Interviewer: The target is a DUF6966 domain-containing protein from Gammaproteobacteria.

Target sequence: MNRYESAVLILEEMATLLDMAGIQGWAESLRRVGSYNESEASVLYNTVLGMYGGSGSLSDIVLYHNGELLKEENNKFDELRSKLYLLCR

Starting nanobody, numbered sequentially along the chain: QVKLEESGGGSVQTGGSLRLTCAASGRPLSDYVVGWFRQAPGKEREFVSGIIRSGRKAGYADSVKGRFTISRDNAKNTVDLQMNSLKPEDTAIYYCAANRELILSDEPEEYDYWGQGTQVTVSS

This is the structural model for those sequences.
Amino acid sequence: MNRYESAVLILEEMATLLDMAGIQGWAESLRRVGSYNESEASVLYNTVLGMYGGSGSLSDIVLYHNGELLKEENNKFDELRSKLYLLCR
Amino acid sequence: QVKLEESGGGSVQTGGSLRLTCAASGRPLSDYVVGWFRQAPGKEREFVSGIIRSGRKAGYADSVKGRFTISRDNAKNTVDLQMNSLKPEDTAIYYCAANRELILSDEPEEYDYWGQGTQVTVSS
């Protein structure tokens, strides 16, 4: 698999975790970016990088369900978030 | 923990089709990213296709895109590889592999569980 394909797969896995946590606005945003085709890969990478940062960004997300921290899901999300950044940078 | 077993291999002529099945026991495959790899004589094991845990997205090697389709059936605890328009260069032992990690990978070293393999032979 190439860089673009890996990024698209990671975006979908992250969106699935966001759905489980009820963070549907972010899930939709990641799936929208994941719908770029391979000829648009540079736009995909730059759009994803713009989602990382400070308060309110993708970097700031923590997964809860009914007020309870989703420990295992957060560990998975943290790993995916780090790998996605490295792929897109 | 998860045990994988491939089936559906065999001999076919060029242009033929085969459907491989990776059946799992011990654990639900829905917890795993699943990949198909193949190894021809004298070559290294190479990625063929893989499917993420949700089943919403799949990856393919360039050499098989448009000819092979991966799918999962969580009720049967299986992952299938439909192989169409087979060519002699598709001749290999095909392995399914699983990883609890969320990232689909084309690197065999990242998979923790492996089946025993099934032979696919495509004649001219």
């Amino acid at each position: 698999m190439n860089r673009y394909e890996s990024a698209v797969l990671i975006l979908e896995e992250m969106a699935t975790l966001l759905d489980m946590a009820g963070i549907q606005g972010w899930a939709e945003s990641l799936r929208r970016v994941g719908s770029y085709n391979e000829s648009e890969a540079s736009v995909l990478y730059n759009t994803v990088l713009g989602m990382y940062g400070g308060s309110g960004s993708l970097s700031d997300i923590v997964l809860y369900h009914n007020g309870e921290l989703l420990k295992e899901e957060n560990n998975k999300f943290d790993e995916l978030r780090s790998k996605l950044y490295l792929l897109c940078r | 923990q998860v045990k994988l077993e491939e089936s559906g291999g065999g001999s076919v002529q060029t242009g033929g089709s085969l459907r491989l099945t990776c059946a799992a026991s011990g654990r639900p495959l829905s917890d795993y990213v699943v990949g198909w790899f193949r190894q021809a004589p004298g070559k290294e094991r190479e990625f063929v296709s893989g499917i993420i845990r949700s089943g919403r997205k799949a990856g393919y090697a360039d050499s098989v895109k448009g000819r092979f389709t991966i799918s999962r059936d969580n009720a049967k605890n299986t992952v299938d590889l439909q192989m169409n328009s087979l060519k002699p260069e598709d001749t290999a032992i095909y392995y399914c592999a699983a990883n609890r990690e969320l990232i689909l990978s084309d690197e065999p070293e990242e998979y923790d569980y492996w089946g025993q393999g099934t032979q696919v032979t495509v004649s001219s």

Designer: All structures and binding changes here come from computer predictions, not laboratory measurements.

Interviewer: Is R56G, in CDR2, likely to make the binder stickier toward the target?

Designer: No, likely less sticky. R56 lies against the target's E12 and forms a salt bridge with it, despite having the target's positive R31 nearby. Glycine gives up both the packing and the charge pairing, and the variant has no reliably predicted placement. I infer that the bridge is worth more than the repulsion costs, so R56 stays.

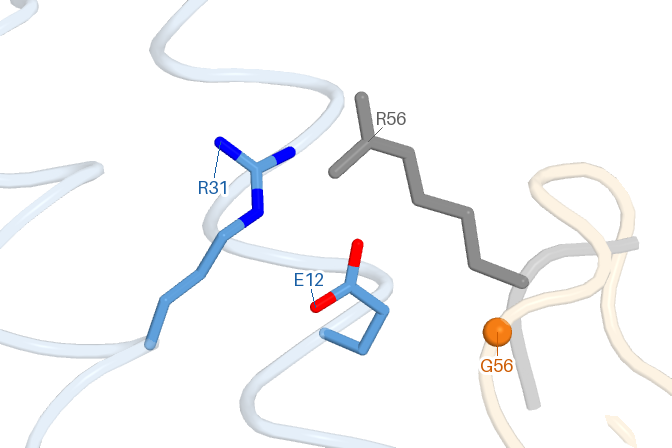
R56G beside the target's E12 and R31, with the old side chain gray, the new one orange and target residues blue. Dashes in these pictures mark polar contacts in a single prediction; some don't hold up in repeat predictions, and the text doesn't count them.

Interviewer: Does the A58M variant bind more tightly than the parent, the best design so far?

Designer: No, it is predicted to bind less tightly. A58, also in CDR2, only grazes the target's L9. Methionine could in principle reach further toward that leucine, but the docking becomes uncertain. There may be too little room for a longer side chain, and we keep alanine.

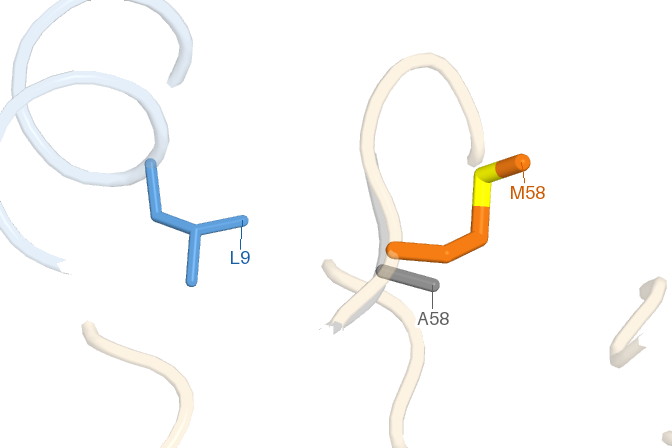
A58M shown with the target's L9.

Interviewer: What's the effect of the neighboring G59E on binding?

Designer: Negative, by prediction. G59 brushes the target's M1, and with glutamate there, no dependable binding arrangement emerges. The mutation adds bulk and charge beside a hydrophobic residue, and either could be unwelcome. Glycine stays.

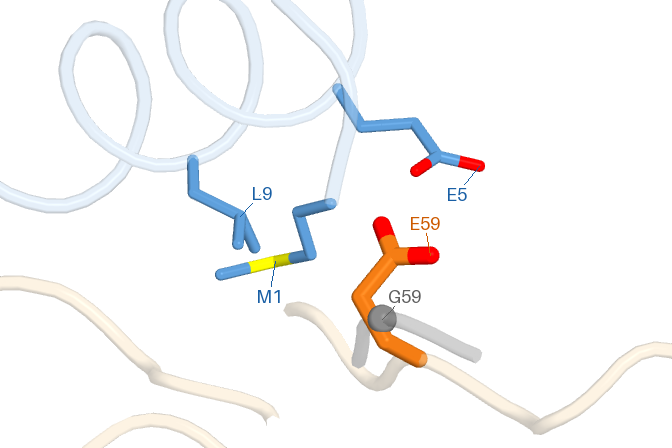
G59E with the target's M1, E5 and L9.

Interviewer: If you tried S54D in CDR2, what outcome would you anticipate?

Designer: A predicted decline. S54 sits at the edge of contact with the target's E12 and T16. Aspartate would bring a larger, negative group near E12, a plausible source of crowding and repulsion, though the variant's placement is too uncertain to show it. We retain serine.

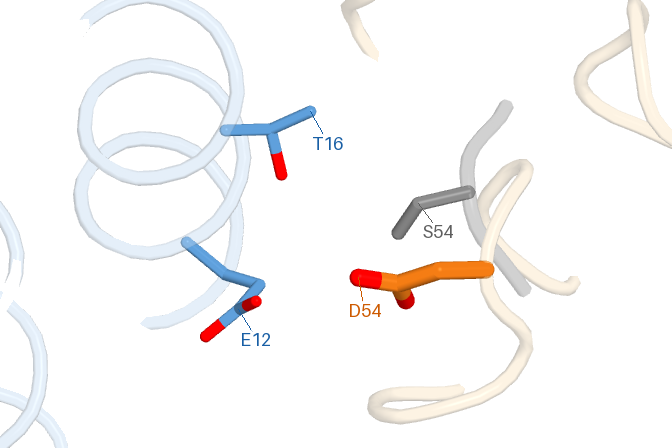
S54D near the target's E12 and T16.

Interviewer: Is I103V, over in CDR3, likely to make the binder stickier?

Designer: No, likely unchanged. I103 nestles against the target's I10, L80 and K83, while valine, one carbon smaller, holds on to L80 alone. That suggests a smaller hydrophobic side chain can do the job here. With nothing gained, the parent keeps isoleucine.

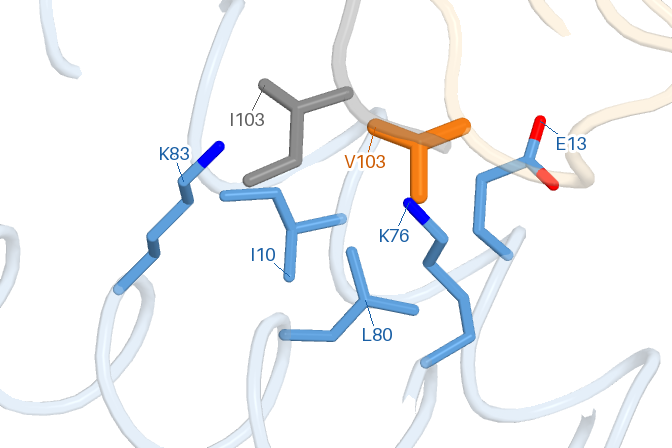
I103V among the target's I10, E13, K76, L80 and K83.

Interviewer: Does the A58W variant bind more tightly than the parent?

Designer: No, less tightly, according to the prediction. Alanine's light touch on the target's L9 gives way to a large ring system, and the binder's position becomes unclear. Methionine and tryptophan are both hydrophobic and both do worse, which points to size as the problem. A58 remains.

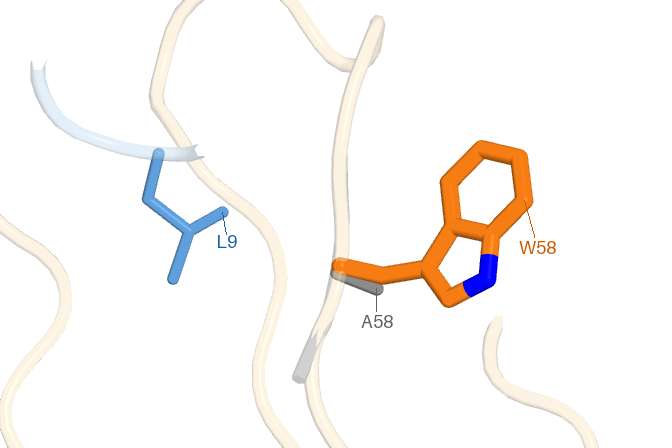
A58W alongside the target's L9.

Interviewer: What does E101S in CDR3 do to binding?

Designer: The predicted effect is positive. E101 puts a negative charge close to the target's E79, which is also negative. Serine makes no consistent contact with the target, so the benefit probably comes from removing that repulsion. A residue can improve a design just by getting out of the way. This variant becomes the parent.

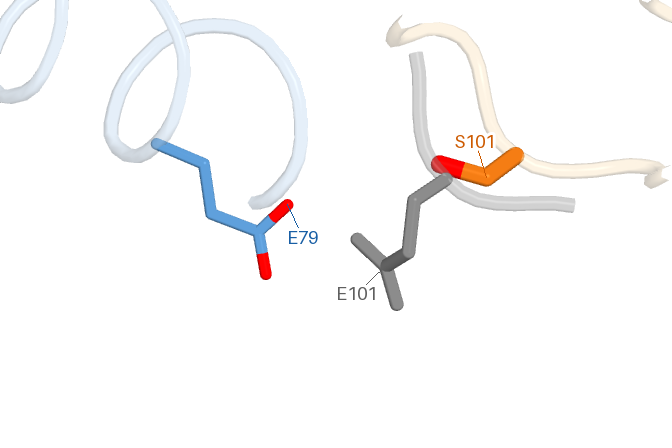
E101S with the target's E79.

Interviewer: What would you anticipate from K57R, back in CDR2?

Designer: I'd expect a decline. K57 rests against the target's V8 and E12. Arginine preserves the positive charge, yet the variant cannot be placed with confidence. Its broad, flat tip may fit less well than lysine's slim one, though the contacts don't settle that. Lysine stays.

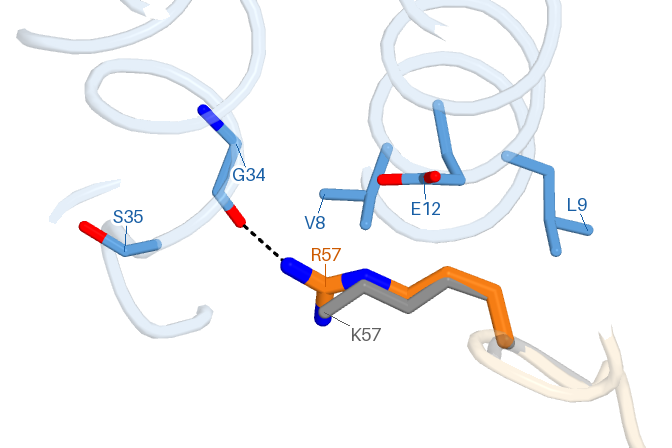
K57R amid the target's V8, L9, E12, G34 and S35.

Interviewer: Are I52T in CDR2 and L102G in CDR3, made together, likely to make the binder stickier?

Designer: Yes, likely stickier. I52 lies across the target's L9, E12 and E13, whereas threonine keeps only E12. L102 leans on the target's K76 and L80, whereas glycine just skims E13 and K76.

Interviewer: How could less packing help?

Designer: New hydrogen bonds appear elsewhere. The binder's S54 bonds to the target's E12, its K57 to the backbone of the target's G34, and its S101 backbone to the target's K76. The binder's R53 also loses its unfavorable closeness to K76, although its F47 and L104 come away from the target's M1. Smaller side chains may let the loops settle differently. I can't credit either mutation alone, and both go into the new parent.

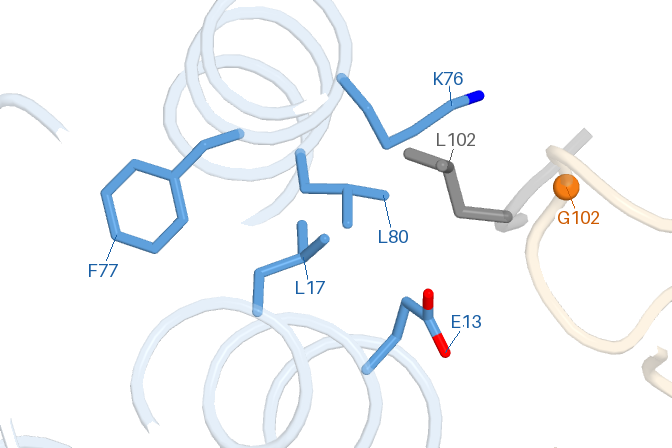
L102G with the target's E13, L17, K76, F77 and L80.

Interviewer: Does the D106E variant, in CDR3, bind more tightly than this parent?

Designer: No, it is modelled as binding about as tightly. D106 rests on the target's M1 and hydrogen-bonds to its backbone. Glutamate does the same, so the extra length seems to be accommodated without adding anything. We keep aspartate.

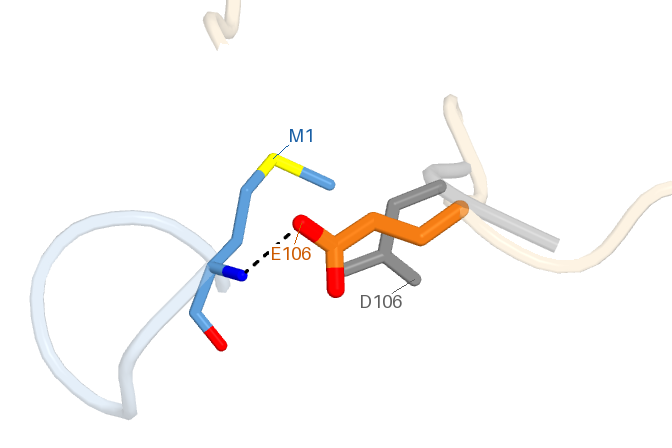
D106E beside the target's M1.

Interviewer: And the effect of S54T?

Designer: Negative, in the prediction. The binder's S54 now hydrogen-bonds to the target's E12, and threonine preserves that bond, so the contacts don't explain the drop. The added methyl group may be awkward in a tight spot. Serine stays.

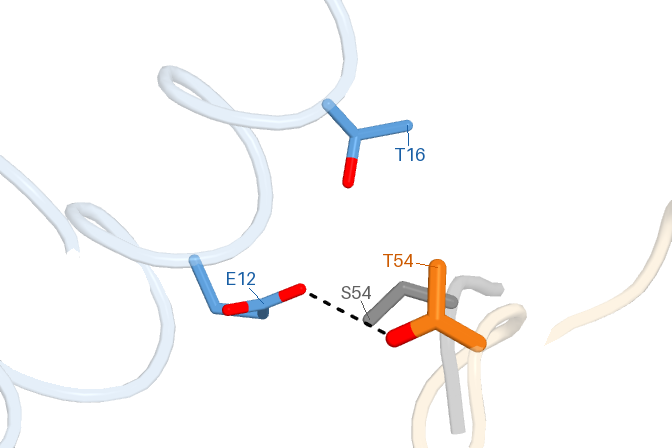
S54T next to the target's E12 and T16.

Interviewer: If you tried S54N together with S105N in CDR3, what would you anticipate?

Designer: A large predicted decline. Asparagine at 54 keeps the hydrogen bond to the target's E12 and adds one to T16. At 105, serine and asparagine both only graze the target's M1. These contacts don't account for the loss, and an extra hydrogen bond is clearly no guarantee of a better design. The other results at 54 make me suspect that position, but S105N is never tested alone. Neither is kept.

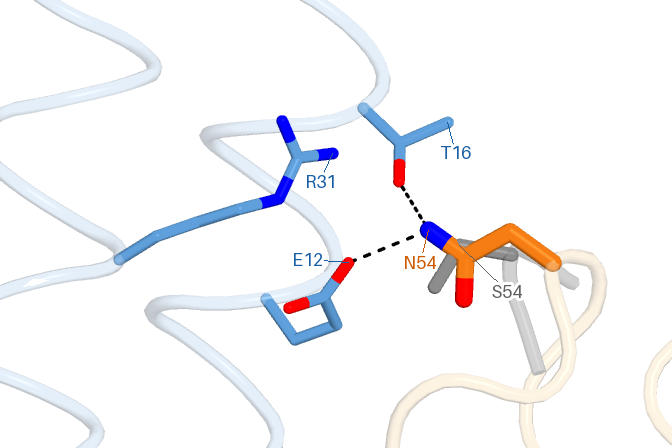
S54N with the target's E12, T16 and R31.

Interviewer: Is G102R likely to make the binder stickier?

Designer: No, likely less sticky. G102 lightly touches the target's E13 and K76. Arginine makes no salt bridge with E13 and is left brushing only K76, another positive residue. Its bulk, its charge or the loss of glycine's flexibility could be responsible. The parent keeps glycine.

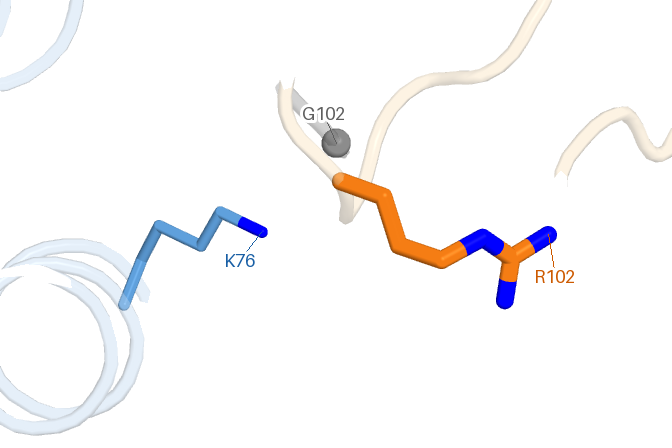
G102R near the target's K76.

Interviewer: Does the S101G variant bind more tightly than the parent?

Designer: No, just as tightly, as far as the prediction can tell. The S101 backbone hydrogen-bonds to the target's K76, while glycine makes only glancing contact with E13 and K76. That bond appears dispensable, which fits the idea that the earlier gain came from removing glutamate. Serine is retained.

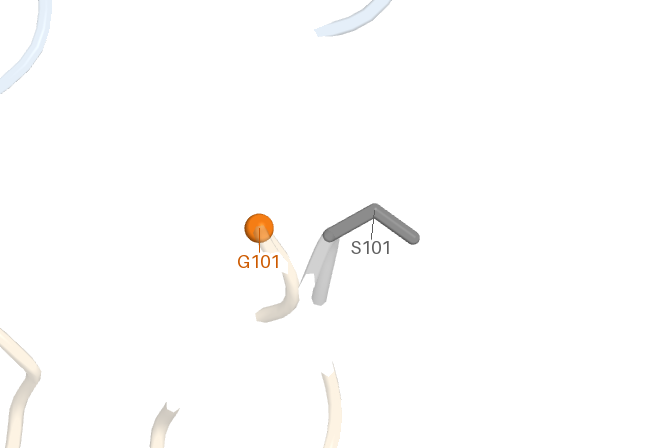
S101G, with no target residue close enough to be drawn.

Interviewer: What's the effect of T52F and S54H together?

Designer: Negative, and predicted to be strongly so. In the parent, T52 presses against the target's E12 and S54 hydrogen-bonds to it. With rings at both positions, no trustworthy arrangement of the complex emerges. Crowding against the target's helix is a reasonable guess, but I can't divide the blame. Both mutations are dropped.

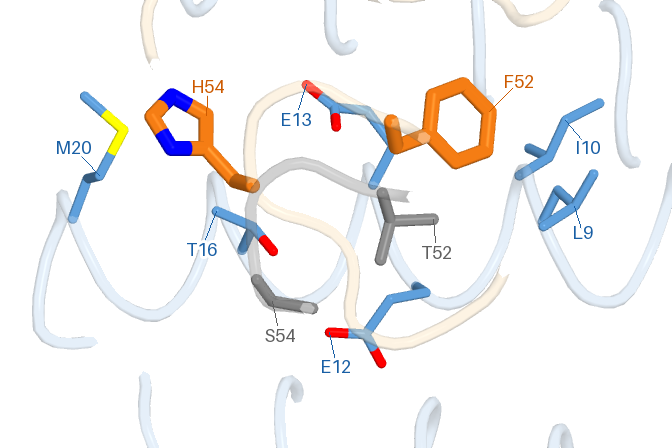
T52F and S54H with the target's L9, I10, E12, E13, T16 and M20.

Interviewer: What outcome would you anticipate for R53E, between those two positions?

Designer: A steep decline in predicted binding. R53 forms a salt bridge with the target's E13, and glutamate turns that attraction into repulsion. The hydrogen bond from the binder's S101 backbone to the target's K76 disappears too. The binder's F47 and I103 gain contact with the target's M1 and K83, respectively, but apparently that cannot compensate. Arginine stays.

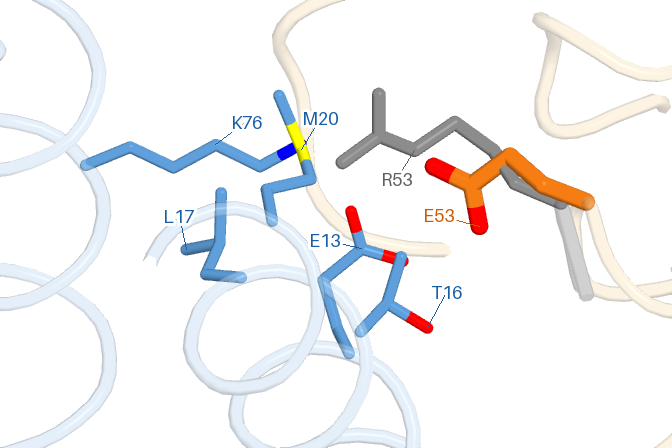
R53E with the target's E13, T16, L17, M20 and K76.

Interviewer: Is T52P likely to make the binder stickier?

Designer: No, likely far less sticky. Threonine sits against the target's E12, while the proline variant has no clear docking position. Proline is compact, but it restricts the backbone and lacks an amide hydrogen, so it may distort the loop that carries the binder's R53, S54 and R56. We keep threonine.

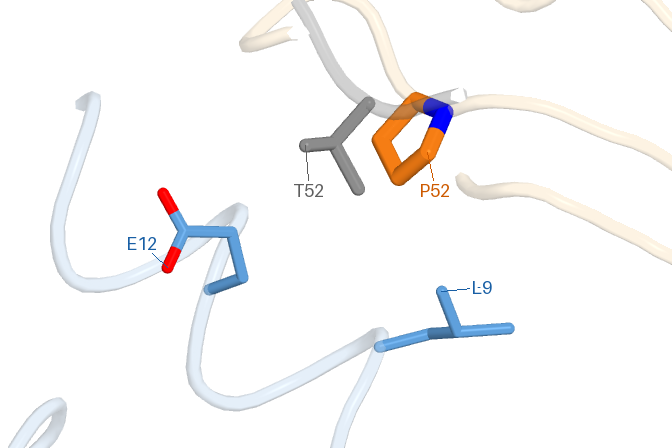
T52P beside the target's L9 and E12.

Interviewer: Does the L104V variant, in CDR3, bind more tightly than the parent?

Designer: Yes, it is predicted to bind more tightly. Leucine contacts the target's L9, whereas the shorter valine fits against both L9 and M1. In the framework, the binder's F47 regains its contact with M1, and its Y60 backbone gains a hydrogen bond to the target's E5. Trimming the side chain may let the binder sit closer while keeping this patch hydrophobic. The mutation is carried forward.

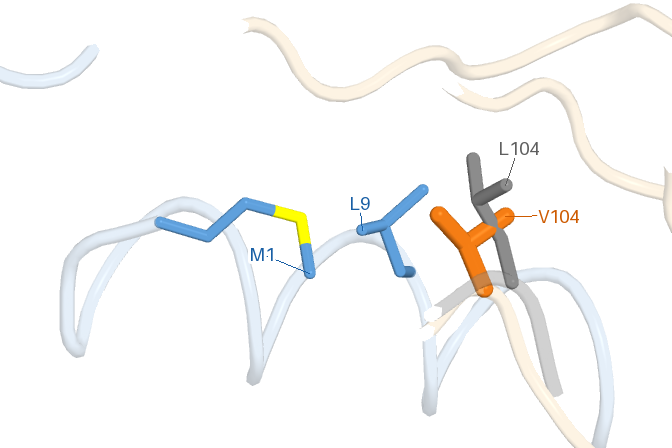
L104V with the target's M1 and L9.

Interviewer: Which design comes out best overall?

Designer: The one combining I52T, E101S, L102G and L104V. Its predicted binding is far better than the starting nanobody's, and its interface is modelled with confidence.

Final sequence: QVKLEESGGGSVQTGGSLRLTCAASGRPLSDYVVGWFRQAPGKEREFVSGITRSGRKAGYADSVKGRFTISRDNAKNTVDLQMNSLKPEDTAIYYCAANRSGIVSDEPEEYDYWGQGTQVTVSS

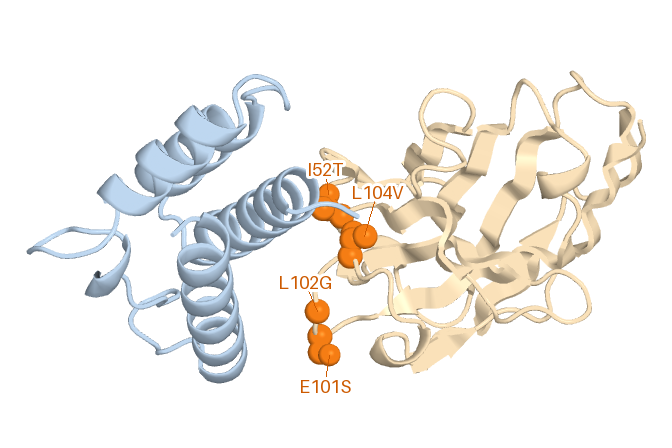
The whole final complex, with the target pale blue, the binder pale orange and the side chains that differ from the start shown as orange spheres.

Interviewer: So what does this target want from a binder?

Designer: The predictions favor positive and small polar side chains facing the acidic residues on its first helix. In CDR2, R53 pairs with the target's E13, R56 pairs with E12, and S54 hydrogen-bonds to E12. The binder's T52 fits against the target's L9, E12 and E13, while its K57 lies along V8 and E12 and bonds to the G34 backbone. From the framework, K65 and the Y60 backbone engage the target's E5.

They also favor modest hydrophobic side chains in CDR3: isoleucine or valine at 103 against the target's L80, and valine at 104 against its M1 and L9. The binder's F47 also covers M1, and either aspartate or glutamate at 106 can bond to that residue's backbone. Small, uncharged residues suit binder positions 101 and 102.

Interviewer: And what should a binder avoid?

Designer: The predictions disfavor acidic residues at binder positions 53, 54, 59 and 101, removing the arginine at 56, proline at 52, and arginine at 57 or 102. They also go against added bulk, since every enlargement tried at 52, 54, 58 or 59, alone or in a pair, fares worse. What they favor is compact side chains that leave room for the salt bridges and hydrogen bonds around the target's E12 and E13.